The binder covered a largely hydrophobic surface of a BrnT family toxin from Dyadobacter, made of several strands, the loops beside them and the start of the chain. The binder was a nanobody of 112 residues, numbered here sequentially rather than by an antibody scheme. Every structure and binding effect below is a model's plausible estimate, and none was measured.

Target: MIEFEWDQNNIKHVCDDYPERGNTVFGVESVFYDPDFLVTSKRLIRGELRYYAVGVNSLEMVKAVVYTISGTKVRPISCWPANKQTKRYYYENRKN

Starting nanobody: EVQLVESGGGLVQAGGSLRLSCVASGITFENSLMAWYRQPPGNERDWVATIFKEATTYADSVKGRFTVSRDNAKNTLYLQMNSLEPEDTATYYCWDSYNKIWGQGTLVTVSS

Modelled complex:
Amino acid sequence: MIEFEWDQNNIKHVCDDYPERGNTVFGVESVFYDPDFLVTSKRLIRGELRYYAVGVNSLEMVKAVVYTISGTKVRPISCWPANKQTKRYYYENRKN
Amino acid sequence: EVQLVESGGGLVQAGGSLRLSCVASGITFENSLMAWYRQPPGNERDWVATIFKEATTYADSVKGRFTVSRDNAKNTLYLQMNSLEPEDTATYYCWDSYNKIWGQGTLVTVSS
Repeated sequence: MIEFEWDQNNIKHVCDDYPERGNTVFGVESVFYDPDFLVTSKRLIRGELRYYAVGVNSLEMVKAVVYTISGTKVRPISCWPANKQTKRYYYENRKN
Repeated sequence: EVQLVESGGGLVQAGGSLRLSCVASGITFENSLMAWYRQPPGNERDWVATIFKEATTYADSVKGRFTVSRDNAKNTLYLQMNSLEPEDTATYYCWDSYNKIWGQGTLVTVSS
């Protein structure tokens, strides 16, 4: 079981500030369990390495995520619906 | 059941390099967060490095010197340790967050 780091700040940004995205803590976490989860890029932002990735949630919706690793915990930073190009990239590069 | 076995430890001179391996058996854990910890003699176990998919992060004391990686085809986690210092002397353990299990450890001794 993956351990996630959630606090008031990232719950607010990931889930609450964008209600149209329909994110829940469980829903966002489910993306990280996708066996075909693909890291697409990384960026160093003010000394913090952030990873951009694509995967499917528990409802089989393709999501883009931004996250970091804090010790041995995954910290979600953002989650939004993948656009058409990102979905194509995901399906073309998954192992199945 | 899942078992983690570390290897590659030994005696090395300061400034030298070692590559540790951790072979997982019993299951495929391609979505698991894996980590390296170390326990210096007489001290508590300290976090060293984490890998989750292609994402990695390191303790400040090892950044730029150590590299964690994995080979999913071999179910093996690696720790490449360069520019070793006597302070790196410890028993090194791999850890699997999915199953909450530890390996038995491999001893690294760095002499001056």

Initially, the binder's CDR2 loop lay against target Ile2, Phe37, Val39, Tyr51, Tyr67, Ile69 and Val74. CDR3 reached target Met1 and Glu3, while CDR1 and the framework met the loop carrying target Gly71 and Thr72. Each variant was built on the baseline, meaning the best design so far, and compared with it.

S97R/Y98F, in CDR3, sent computed binding sharply down. Binder Ser97 had only grazed target Met1, while Tyr98 had shared a backbone hydrogen bond with it. The variant could not be placed reliably on the target, so neither the bulky arginine nor the missing hydroxyl could be singled out.

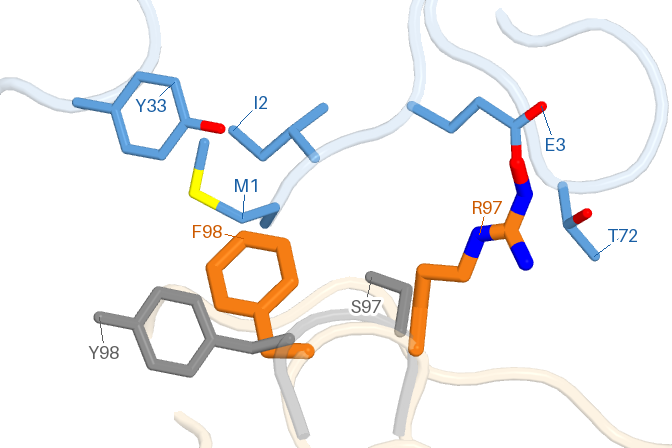
S97R/Y98F near target Met1 and Glu3, with old side chains gray, new ones orange and target residues blue. Throughout, dashed lines are the polar contacts of just the one model drawn; only those that persist from model to model count as bonds in the text.

K53H/T56I, in CDR2, was predicted to diminish binding. Binder His53 touched target Phe37, as lysine had, and also Val39. Ile56 kept the backbone hydrogen bond to target Tyr51, and binder Ser97 gained one to Met1. These contacts did not explain the decline.

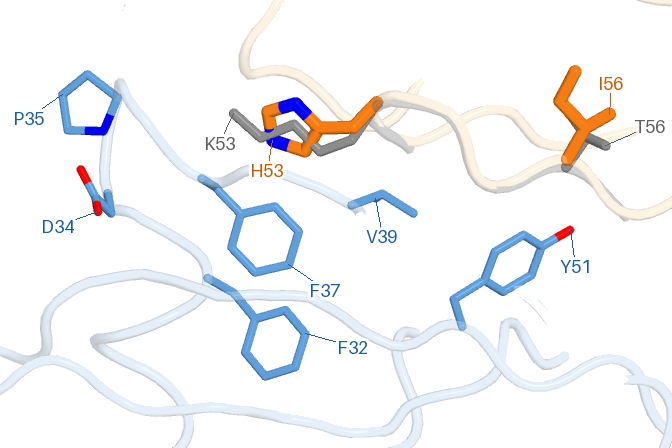
K53H/T56I near target Phe37, Val39 and Tyr51.

With S97E, computed binding went down. Where the small serine had brushed target Met1, glutamate pressed against target Glu3. Repulsion between two negative charges was the likely cause.

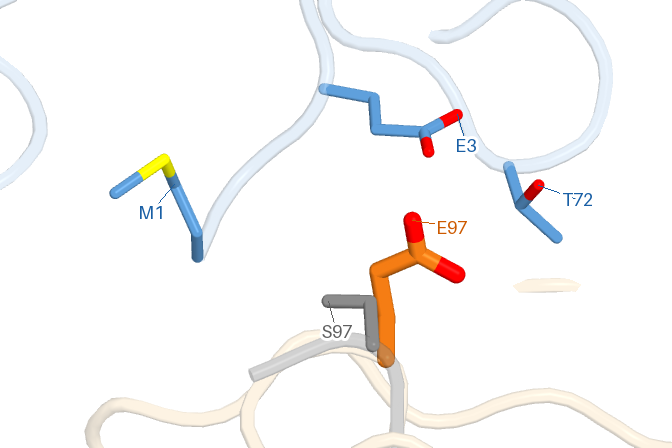
S97E near target Met1 and Glu3.

L33Y, in CDR1, was predicted to diminish binding greatly. Binder Leu33 had rested on target Thr72, and with tyrosine no dependable binding arrangement emerged. The larger, rigid ring may have lacked room beside that loop.

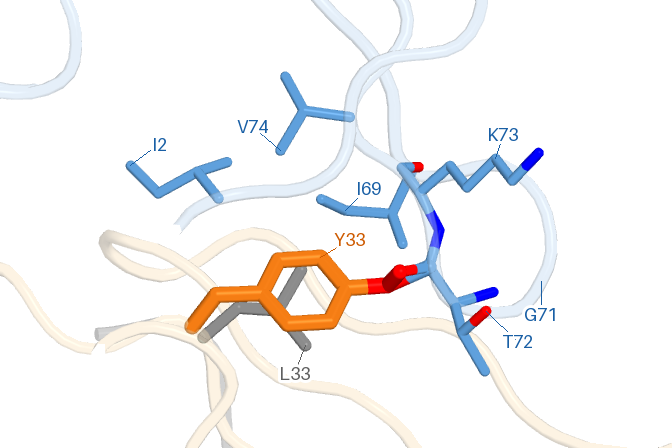
L33Y near target Ile2, Gly71 and Thr72.

K100R, in CDR3, left computed binding about the same, and lysine stayed. Binder Lys100 had formed a salt bridge with target Glu3, whereas arginine found no lasting partner. Either that bridge contributed little, or a new backbone hydrogen bond between binder Ser97 and target Met1 compensated.

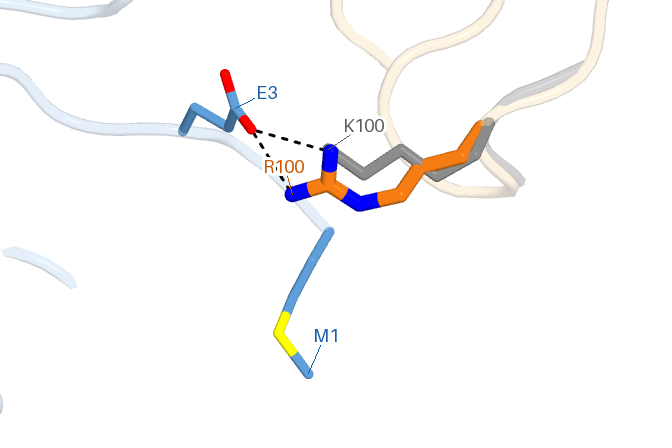
K100R near target Met1 and Glu3.

A55S/S97A raised computed binding and became the baseline. Binder Ala55 had touched target Tyr51, Tyr67 and Ile69. Serine gave up Ile69 but hydrogen-bonded to Tyr67, a natural partner for a small hydroxyl group. Binder Ala97 made a backbone hydrogen bond with target Met1. Nearby, binder Phe52 traded Ile69 and Val74 for Phe37, and Lys53 bonded to the backbone of target Pro35. Either edit could have contributed.

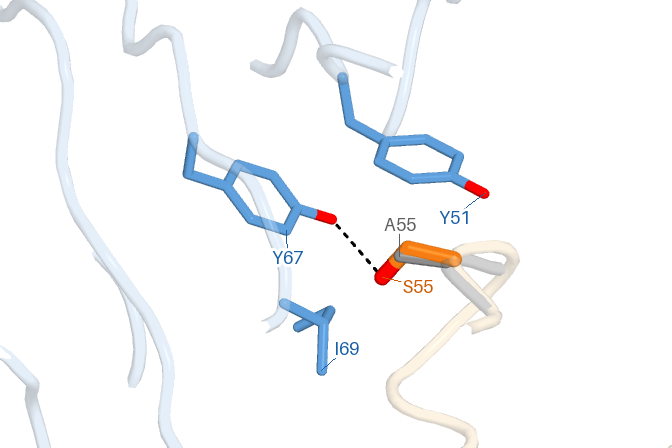
A55S near target Tyr51, Tyr67 and Ile69.

K53H/T56E was predicted to boost binding, and both edits were carried forward. Binder His53 lost lysine's bond to target Pro35 but stayed on Phe37, while Glu56 preserved the backbone bond to Tyr51. Binder Phe52 regained target Ile69 and Val74, and Trp95 picked up Thr72. Since histidine had also appeared in the unfavorable K53H/T56I, the difference may have come from position 56 or from the changed baseline.

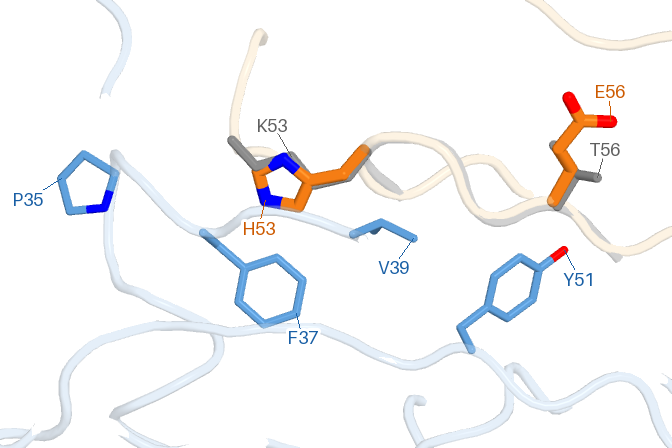
K53H/T56E near target Pro35, Phe37 and Tyr51.

N31T, in CDR1, made no appreciable difference to computed binding and was not adopted. Threonine lay against target Pro35 just as asparagine had, although binder Phe52 lost touch with Val74. Either small polar side chain apparently served here.

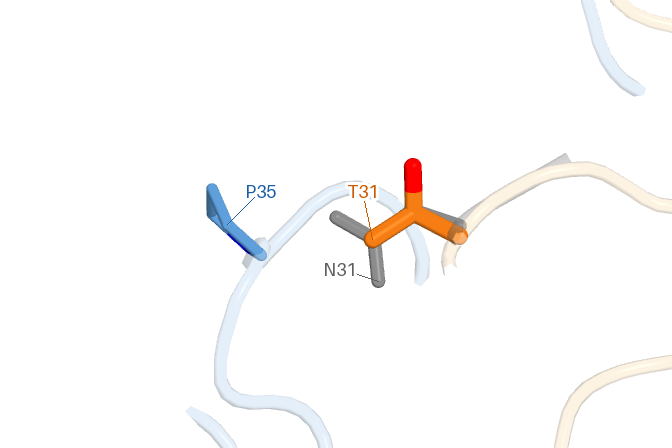
N31T near target Pro35.

Under T57L/A97D, computed binding fell steeply. Binder Thr57 had contacted target Ile69, and Ala97 had bonded to the Met1 backbone, but the variant's placement was uncertain. Aspartate might have repelled target Glu3, as suspected for glutamate, though crowding by leucine was also possible.

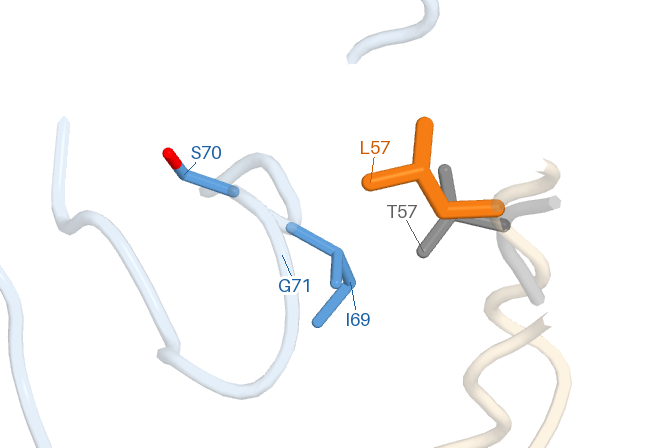
T57L near target Ile69, Ser70 and Gly71.

F52I/Y98W was predicted to diminish binding substantially. Binder Phe52 had spanned target Ile2, Phe32, Phe37, Tyr67, Ile69 and Val74. Isoleucine reached only Ile2 and Ile69, abandoning the aromatic partners. Trp98 kept tyrosine's contacts with target Met1 and Tyr33, and binder Asn31 and His53 gained hydrogen bonds to the target backbone. Losing the ring at 52 seemed the likelier cause, although it was not tested alone.

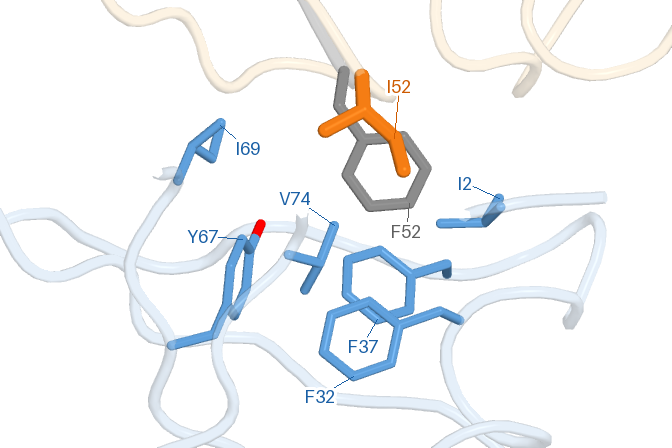
F52I near target Ile2, Phe32, Phe37, Tyr67 and Ile69.

H53V brought a large drop in computed binding. Valine kept histidine's contact with target Phe37 and added Val39, while binder Tyr98 gained packing against Met1. The contacts offered no explanation, a reminder that extra hydrophobic contact need not help.

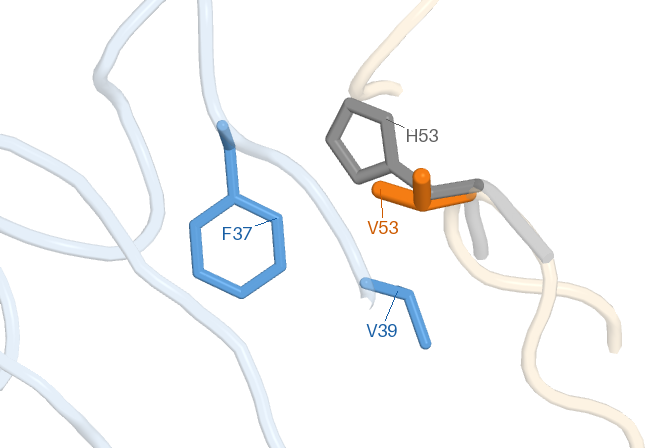
H53V near target Phe37 and Val39.

For T50L/Y98F, computed binding went far down, and no trustworthy complex emerged. In CDR2, binder Thr50 had touched target Ile69 and hydrogen-bonded to the Gly71 backbone, a bond leucine's side chain cannot make. Binder Tyr98 had engaged target Met1 and Tyr33. Y98F had again come with another edit, so its own effect remained unknown.

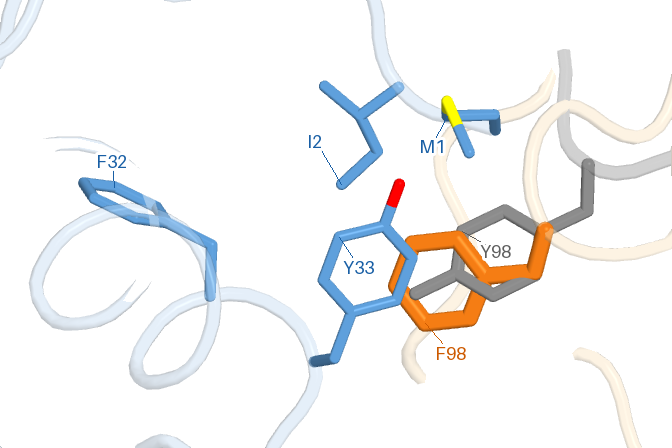
Y98F near target Met1 and Tyr33.

S55A, a return to the starting residue, was predicted to diminish binding markedly. Serine had contacted target Tyr51 and hydrogen-bonded to Tyr67, whereas alanine touched only Tyr51. Binder Phe52 also lost Phe37 and Tyr67. This single edit suggested that the hydroxyl both secured Tyr67 and helped seat the neighboring ring.

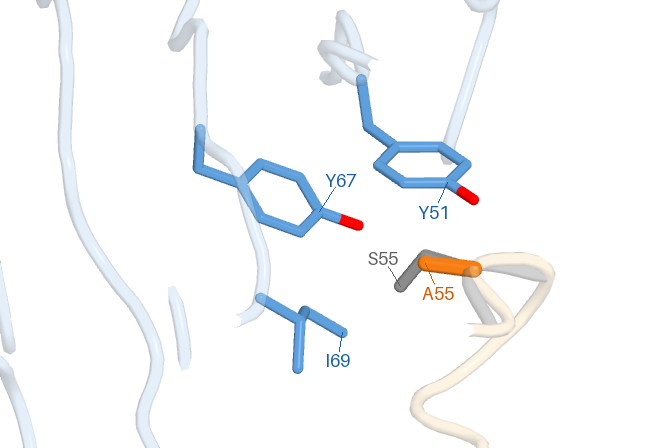
S55A near target Tyr51, Tyr67 and Ile69.

Computed binding plunged with S55K/Y98L. The model found no convincing arrangement to replace binder Ser55's contacts with target Tyr51 and Tyr67, or Tyr98's with Met1 and Tyr33. Lysine was plausibly too long for serine's site, but leucine could have shared the responsibility.

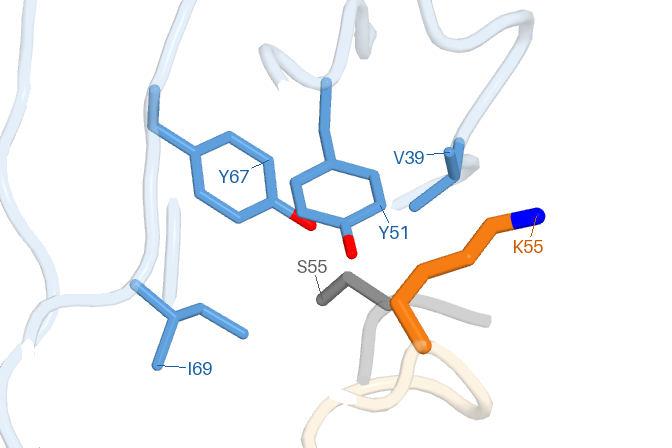
S55K near target Tyr51 and Tyr67.

Y98N was predicted to boost binding and entered the baseline. Asparagine kept the backbone hydrogen bond with target Met1 and exchanged tyrosine's contact with Tyr33 for one with Ile2. Binder Leu33 also reached Ile2, while Phe52 lost Val74. The smaller polar residue may have let the binder settle closer around the start of the target chain.

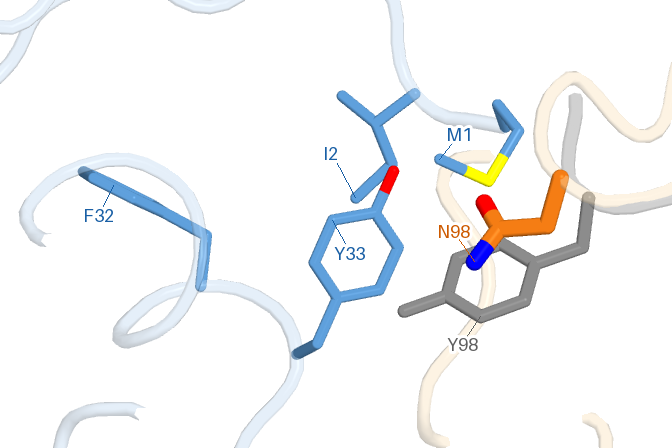
Y98N near target Met1, Ile2 and Tyr33.

F52L/S55A lowered computed binding severely. Binder Phe52 had touched target Ile2, Phe32, Phe37 and Tyr67, but leucine retained only Ile2. Ala55 again lost the bond to Tyr67, and binder Asn98 lost Ile2. Because S55A alone had been costly on an earlier baseline, leucine's share could not be determined.

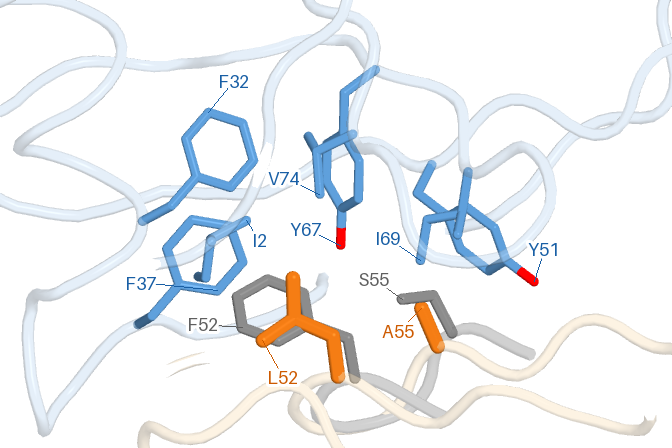
F52L/S55A near target Ile2, Phe32, Phe37, Tyr51 and Tyr67.

The best design overall carried K53H/A55S/T56E/S97A/Y98N. Its predicted binding was far above that of the starting nanobody, and its interface was modelled with confidence, including a salt bridge between binder Glu30 and target Lys95.

Final nanobody: EVQLVESGGGLVQAGGSLRLSCVASGITFENSLMAWYRQPPGNERDWVATIFHESETYADSVKGRFTVSRDNAKNTLYLQMNSLEPEDTATYYCWDANNKIWGQGTLVTVSS

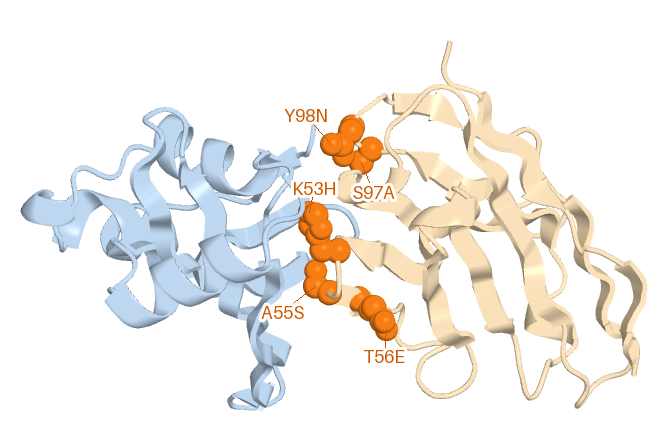
The whole final complex, with the target pale blue, the binder pale orange and side chains that differ from the start as orange spheres.

Against this target, the predictions favored an interface centered on CDR2. Binder position 52 appeared to need an aromatic ring for target Ile2, Phe32, Phe37 and Tyr67, and position 55 a small hydroxyl side chain to bond with Tyr67. Histidine suited position 53 beside target Phe37, in a design with glutamate at 56. The best design also kept Leu33 against target Thr72, and threonines at 50 and 57 against Ile69. In CDR3, the predictions favored a small, uncharged residue at 97 and asparagine at 98, both bonding through their backbones to target Met1.

The clearest things to avoid, each predicted to diminish binding by itself, were negatively charged glutamate at binder position 97 near target Glu3, tyrosine at 33, valine at 53 and loss of the hydroxyl at 55. Aliphatic replacements at 50, 52 and 57 were also disfavored, though only in combination with other edits.